The target is ribonuclease VapC from Alphaproteobacteria. The site in question is a surface of helices and adjoining loops, with a hydrophobic patch among charged side chains.

Target sequence: MTAVLDASAALAVIFGEPGEARVRRAMNAGAAMSTVNLAEVVARLARIGRSRDEIARVRESLMAGLAFIDVDESVAVEAGLAIVVTRDHGLSLGDRICLMLAKARGVPVLTADGGMAAVADGLGVTVELIR

The binder is a nanobody, which starts as: QVQLQESGGGLVQAGGSLRLSCAASERTFFLFLVGWFRQAPGREREFLAQITGIRDKTYYAESVKDRTTISRDNAKNTVYLEMNNLNADDTGIYFCAAVLFARYLREDEVQYWGQGTQVTVSS

Predicted complex (target, then binder):
């Protein structure tokens, strides 16, 4: 495992947006994403009208290079505590879970969200902007 | 495994139009970046046009941009290339190409190629 993706990074691959090549390289080397961030990806696809079956196909296609990691109690606690650092940067619970999963695994987060990069040092997590 | 089948090639009069189809049976085809290359006799394969999965964003080679349209119909798992004002330089083999989860078609990164369909432009 070489990186953890947030929803924005996964969507860059899915939609062919700027930065997708960097994310594809991480996926080729083995990347991960929390199931909370998967829920965000699924929600975005549902909002643009993709059916349950189409979304299942997206998930299956991503699994070749992307492991979906359930959030355990340890990561959940750390994501809750992270609010102290992140509260003024507009980061969601999903963002905090993504950051704390990456911290637990000792790997960077890949994201399109500059707000995540802004809190990286305060949380002791490496964050790489894909664009 | 994805199998791509081109159709719509053949003999076309100069000044006319072509409409090529690239069909796949793969259920995830709507996720694929799909596009077209062509190869004229004695020349290297050249990129013509592409369309992304899901959002259907298009990109065209500058040399054909003003007379070319790429589109897709996800209900039929098919991508179309239309080109107008054909001339002898448009003669060649036209190839459908597909890559899962990509932004730009790069010839060396194409995952699946069609067999190609011949287009011949006559005067």
């Amino acid at each position: 495992m070489t990186a953890v993706l947030d929803a924005s990074a996964a969507l860059a691959v899915i939609f062919g947006e700027p930065g997708e090549a960097r994310v594809r390289r991480a996926m080729n080397a083995g990347a991960a994403m929390s199931t909370v961030n998967l829920a965000e990806v699924v929600a975005r696809l549902a909002r643009i009208g993709r059916s349950r079956d189409e979304i299942a196909r997206v998930r299956e296609s991503l699994m070749a290079g992307l492991a979906f990691i359930d959030v355990d109690e340890s990561v959940a606690v750390e994501a809750g505590l992270a609010i102290v650092v992140t509260r003024d940067h507009g980061l969601s619970l999903g963002d905090r879970i993504c950051l704390m999963l990456a911290k637990a695994r000792g790997v960077p987060v890949l994201t399109a969200d500059g707000g995540m990069a802004a809190v990286a040092d305060g949380l002791g997590v490496t964050v790489e902007l894909i664009r | 495994q994805v199998q791509l089948q081109e159709s719509g090639g053949g003999l076309v009069q100069a000044g006319g139009s072509l409409r090529l189809s690239c069909a796949a049976s793969e259920r995830t085809f709507f996720l694929f970046l799909v596009g077209w290359f062509r190869q004229a006799p004695g020349r290297e394969r050249e990129f013509l046009a592409q369309i992304t999965g899901i959002r259907d964003k298009t990109y065209y080679a500058e040399s054909v941009k003003d007379r070319t349209t790429i589109s897709r119909d996800n209900a039929k798992n098919t991508v179309y290339l239309e080109m107008n004002n054909l001339n002898a330089d448009d003669t060649g083999i036209y190839f459908c190409a597909a890559v899962l989860f990509a932004r730009y078609l790069r010839e060396d990164e194409v995952q699946y190629w069609g067999q190609g369909t011949q287009v011949t432009v006559s005067s």

Every structure and outcome here comes from a predictive model, and nothing has been measured in the laboratory. Residues are numbered sequentially along each chain, not by an antibody scheme.

At the outset, the nanobody's CDR1 loop lies against the target helix bearing Glu54, Arg57 and Val58, while CDR2 covers target Phe15. CDR3 sets Phe101 against target Val13, Ile14, Ser61 and Leu62, and lays Arg103 along a neighbouring loop.

The first mutant has asparagine in place of Thr28, a CDR1 residue that rests against target Arg57. Computed binding goes up, and this becomes the current lead. Asn28 gives up that contact for a hydrogen bond to target Ser61, which suggests that its amide reaches a polar partner the shorter threonine cannot.

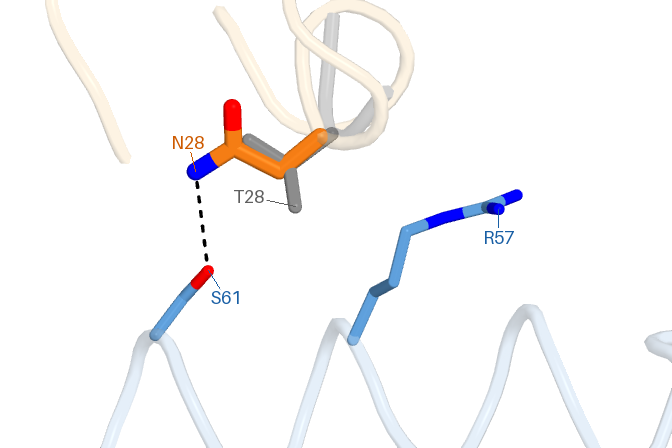
Asparagine in place of Thr28 near target Arg57 and Ser61, with the old side chain gray, the new one orange and target residues blue. Each close-up shows one of several predicted models, with close polar atoms joined by dashes; the description keeps to bonds found in a majority of the models.

Next come isoleucine in place of Val99 and arginine in place of Tyr104, at CDR3 positions with no lasting target contact. The pair is predicted to boost binding, and both are kept. Neither new residue settles against the target, and binder Arg103 loses a hydrogen bond to the backbone of target Gly16. The contacts do not explain the gain, and neither substitution can be credited alone.

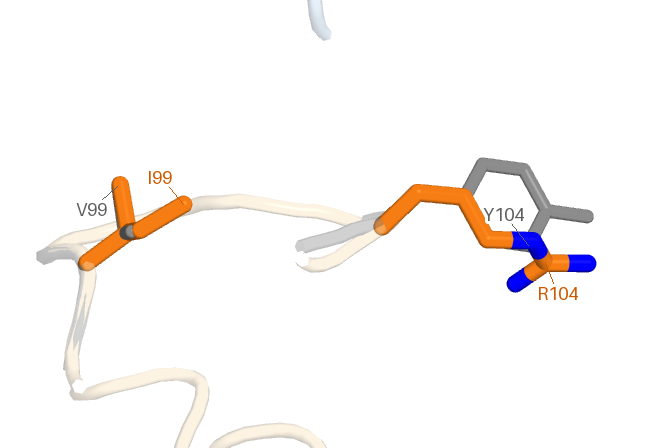
Isoleucine in place of Val99 and arginine in place of Tyr104, with no target residue near enough to draw.

Back in CDR1, a mutant puts alanine in place of Asn28, the partner of target Ser61, and arginine in place of Leu31, which touches target Val58. It underperforms the current lead in silico. Ala28 leans on target Arg57, while Arg31 contacts Arg57 and Val58 and takes over the bond to Ser61. However, binder Arg27 and Phe30 both lose their packing against Arg57, and Arg27 loses a salt bridge to target Asp53. Another positive charge beside Arg57 may unsettle the loop, though the two substitutions cannot be separated.

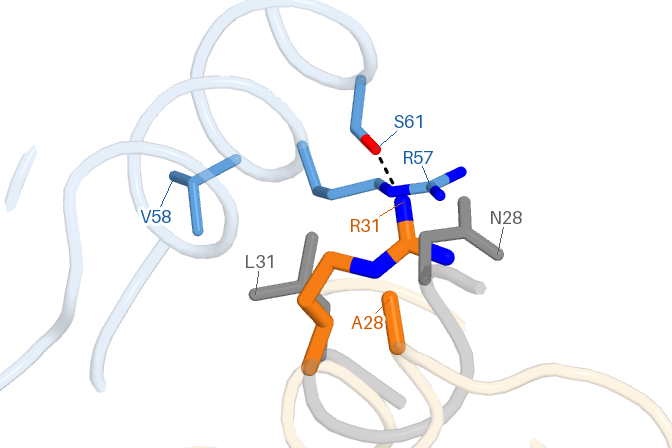
Alanine in place of Asn28 and arginine in place of Leu31, with target Arg57, Val58 and Ser61.

Binder Arg103 runs along target Gly16, Glu17, Pro18 and Glu20, and its backbone hydrogen-bonds to Glu20. With asparagine in its place, computed binding goes down. Asn103 keeps the backbone bond but no longer reaches Glu17 or Pro18. A short, neutral side chain probably suits this acidic stretch less well than a long, positive one.

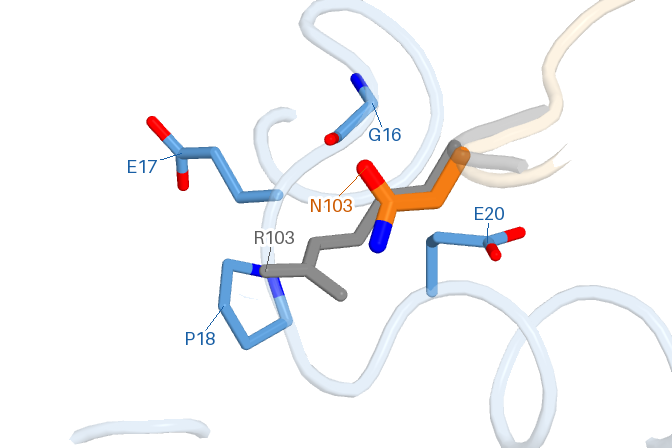
Asparagine in place of Arg103, with target Gly16, Glu17, Pro18 and Glu20.

Valine in place of Arg103 faces the same target loop. It is predicted to diminish binding sharply, and the model cannot place the nanobody reliably. There are no contacts to read, but a short, branched hydrocarbon plausibly offers little to two glutamates.

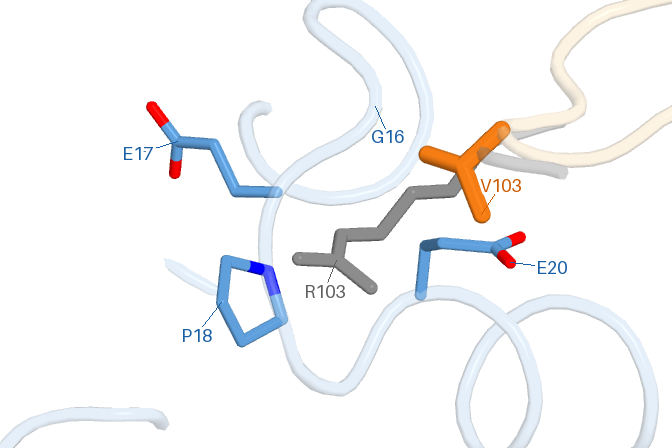
Valine in place of Arg103, with target Gly16, Glu17, Pro18 and Glu20.

Another CDR3 mutant has phenylalanine in place of Leu100, which only grazes target Arg24 and Ser61. Computed binding goes down steeply, and no trustworthy docked arrangement emerges. The leucine may help shape CDR3 in a space that a rigid ring fits poorly.

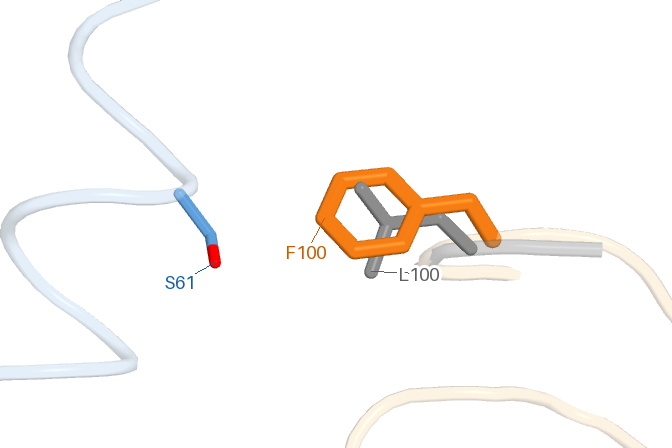
Phenylalanine in place of Leu100, with target Ser61.

In CDR2, Arg55 lies against target Phe15 and forms a salt bridge with Glu17, but also sits near the like charge of target Arg44. Tryptophan in its place underperforms in silico. Trp55 contacts target Phe15 and Ile48, and binder Arg27 gains a salt bridge to target Glu60. These additions apparently fail to offset the lost pairing with Glu17 and the cost of fitting a bulky ring.

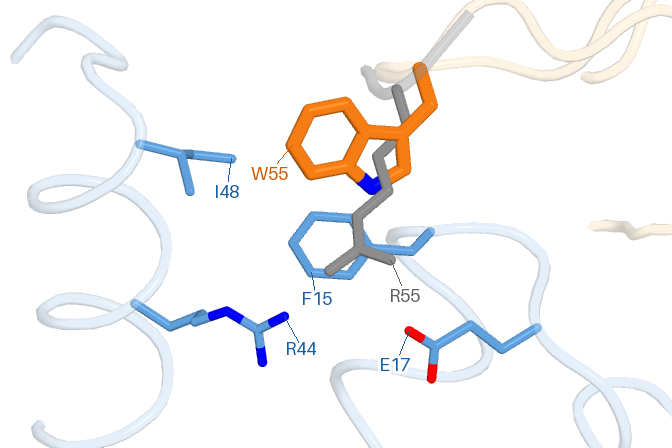
Tryptophan in place of Arg55, with target Phe15, Glu17, Arg44 and Ile48.

Leucine in place of Arg55 meets the same neighbours. Computed binding is about level, and the current lead stands. Leu55 still touches target Phe15. Elsewhere, binder Asn28 picks up contact with target Arg57, and binder Phe101 loses its backbone hydrogen bond to target Arg24. Giving up both the attraction to Glu17 and the repulsion from Arg44 may be an even trade.

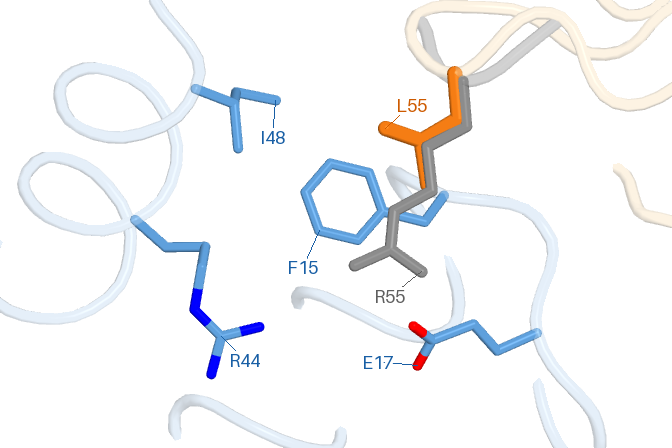
Leucine in place of Arg55, with target Phe15, Glu17, Arg44 and Ile48.

Serine in place of Leu100 shrinks the side chain that brushes target Arg24 and Ser61. This is predicted to diminish binding greatly. Ser100 holds no steady contact, and binder Asn28 swaps its hydrogen bond to Ser61 for packing against target Arg57. Since both a larger and a smaller residue fare badly, leucine's size and shape probably support the binding loops.

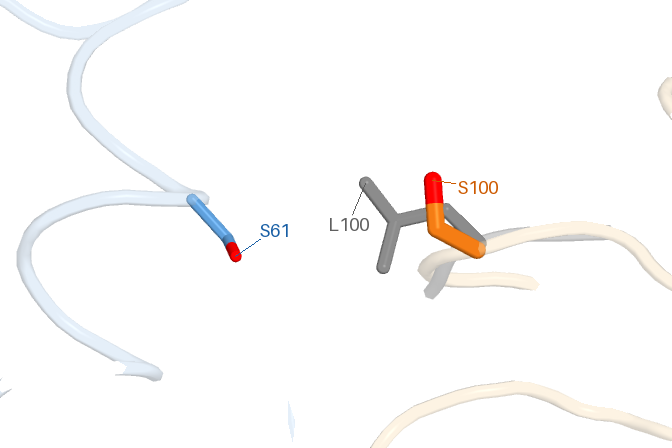
Serine in place of Leu100, with target Ser61.

A double mutant puts threonine in place of Ile54 and tryptophan in place of Phe101. Ile54 touches target Phe15 and bonds through its backbone to target Arg50, while Phe101 occupies the patch around target Val13, Ile14 and Leu62. Computed binding goes far down, leaving no dependable model of the complex. Threonine may cover Phe15 poorly, or tryptophan may overfill the patch; either or both could be responsible.

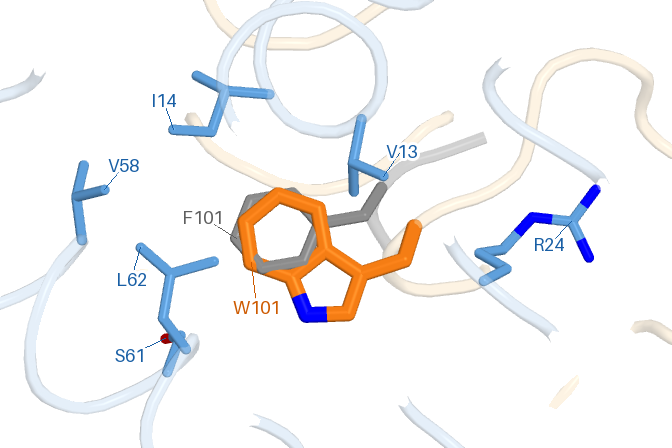
Tryptophan in place of Phe101, with target Val13, Ile14, Arg24, Val58, Ser61 and Leu62.

Phenylalanine in place of Arg55 comes together with aspartate in place of Glu109. The old residues form salt bridges with target Glu17 and Arg24, respectively. The mutant underperforms severely in silico, and its position on the target is uncertain. Phenylalanine cannot make the first bridge and the shorter aspartate may miss the second, but their separate effects are unknown.

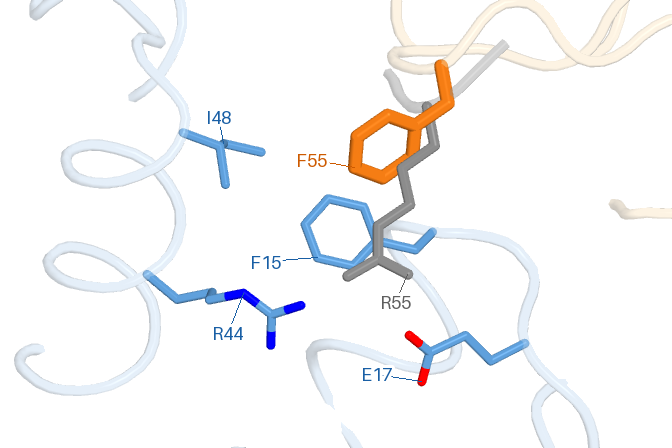
Phenylalanine in place of Arg55, with target Phe15, Glu17, Arg44 and Ile48.

Lysine in place of Asp56 reverses a CDR2 charge that has no stable partner on the target. It is predicted to boost binding and joins the current lead. Lys56 finds no stable partner either, so direct contacts offer no explanation, although longer-range electrostatics might contribute.

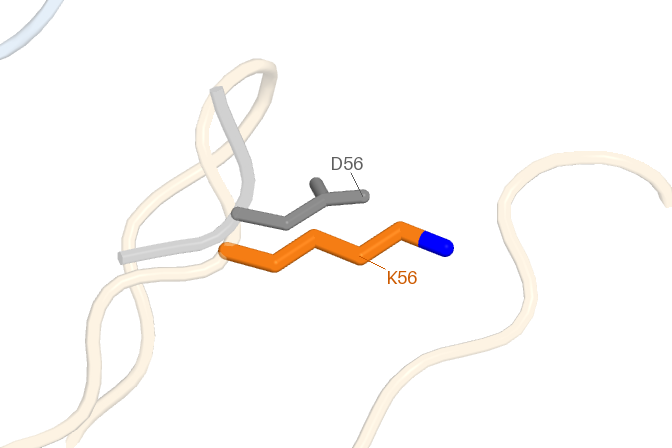
Lysine in place of Asp56, with no target residue near enough to draw.

Histidine in place of Arg103 revisits the contact with target Gly16, Glu17, Pro18 and Glu20. Computed binding goes down. Yet His103 keeps all these neighbours and adds a hydrogen bond to the Gly16 backbone. Histidine is mostly neutral, so lost positive charge is a plausible cost shared with asparagine and valine.

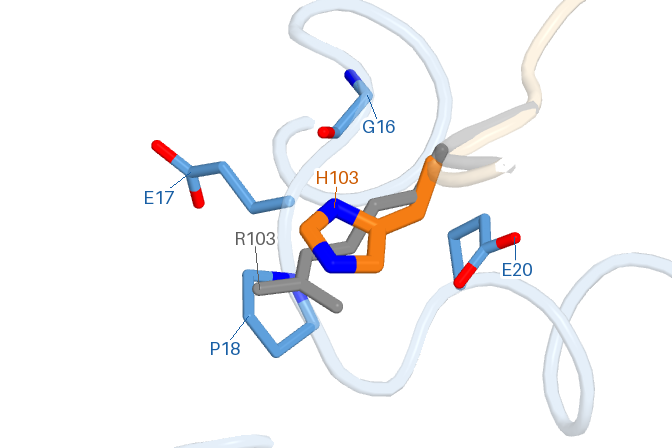
Histidine in place of Arg103, with target Gly16, Glu17, Pro18 and Glu20.

Leucine in place of Arg55 recurs, now beside Lys56, in a lead where the arginine still meets target Phe15 and Glu17 near Arg44. Predicted binding is essentially unchanged, and the mutant is not adopted. Leu55 retains only the Phe15 contact, consistent with the same even trade.

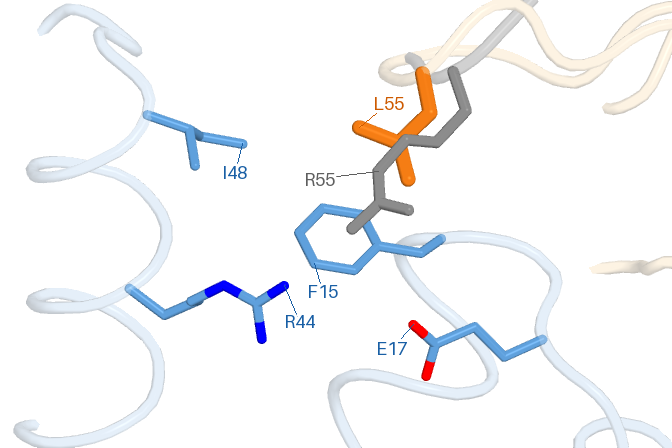
Leucine in place of Arg55, with target Phe15, Glu17, Arg44 and Ile48.

Another mutant combines leucine in place of that same Arg55 with tyrosine in place of Arg106, a CDR3 residue without persistent target contact. It outperforms the current lead in silico, and both substitutions are kept. Leu55 rests on target Phe15, while Tyr106 makes no steady contact. Because leucine alone made little difference, the gain seems to depend on Tyr106, alone or in combination, for reasons the contacts do not reveal.

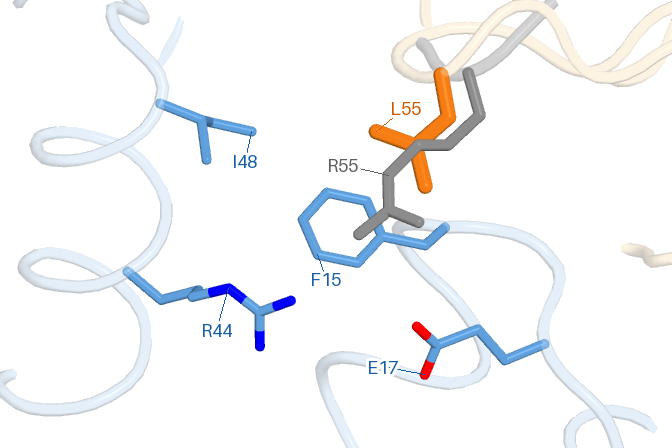
Leucine in place of Arg55, shown among target Phe15, Glu17, Arg44 and Ile48.

This mutant is the best design overall, carrying Asn28, Leu55, Lys56, Ile99, Arg104 and Tyr106. It far outperforms the starting nanobody in silico, and its interface is predicted with confidence.

Final sequence: QVQLQESGGGLVQAGGSLRLSCAASERNFFLFLVGWFRQAPGREREFLAQITGILKKTYYAESVKDRTTISRDNAKNTVYLEMNNLNADDTGIYFCAAILFARRLYEDEVQYWGQGTQVTVSS

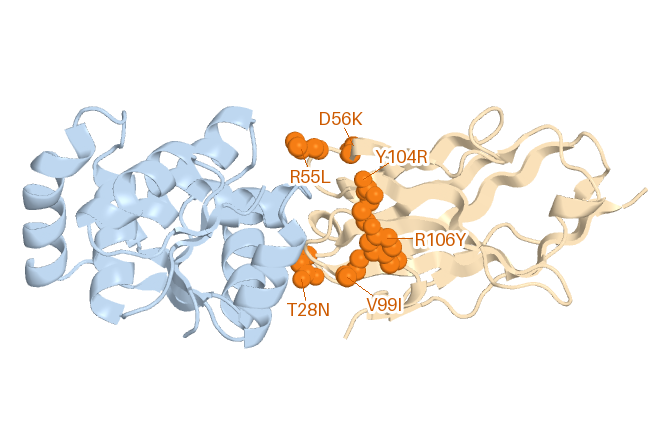
The whole final complex, with the target pale blue, the binder pale orange and side chains that differ from the start as orange spheres.

The predictions favor a binder with hydrophobic contacts flanked by well-matched polar ones. Binder Phe101 covers target Val13, Ile14, Met27 and Leu62, binder Ile54 and Leu55 cover target Phe15, and binder Phe30 and Leu31 meet target Val58. Around them, the preferred binder has an asparagine at 28 for target Ser61, a long, positive arginine at 103 beside target Glu17 and Glu20, and salt bridges from Arg27 to target Asp53 and from Glu109 to target Arg24. It also keeps Leu100 and the accepted substitutions away from direct contact.

The same predictions argue against neutral replacements for Arg103, an aromatic or small polar residue at 100, and tryptophan at 55, where leucine or arginine serves. Alanine at 28 with arginine at 31, threonine at 54 with tryptophan at 101, and phenylalanine at 55 with aspartate at 109 are disfavored too, though only as pairs.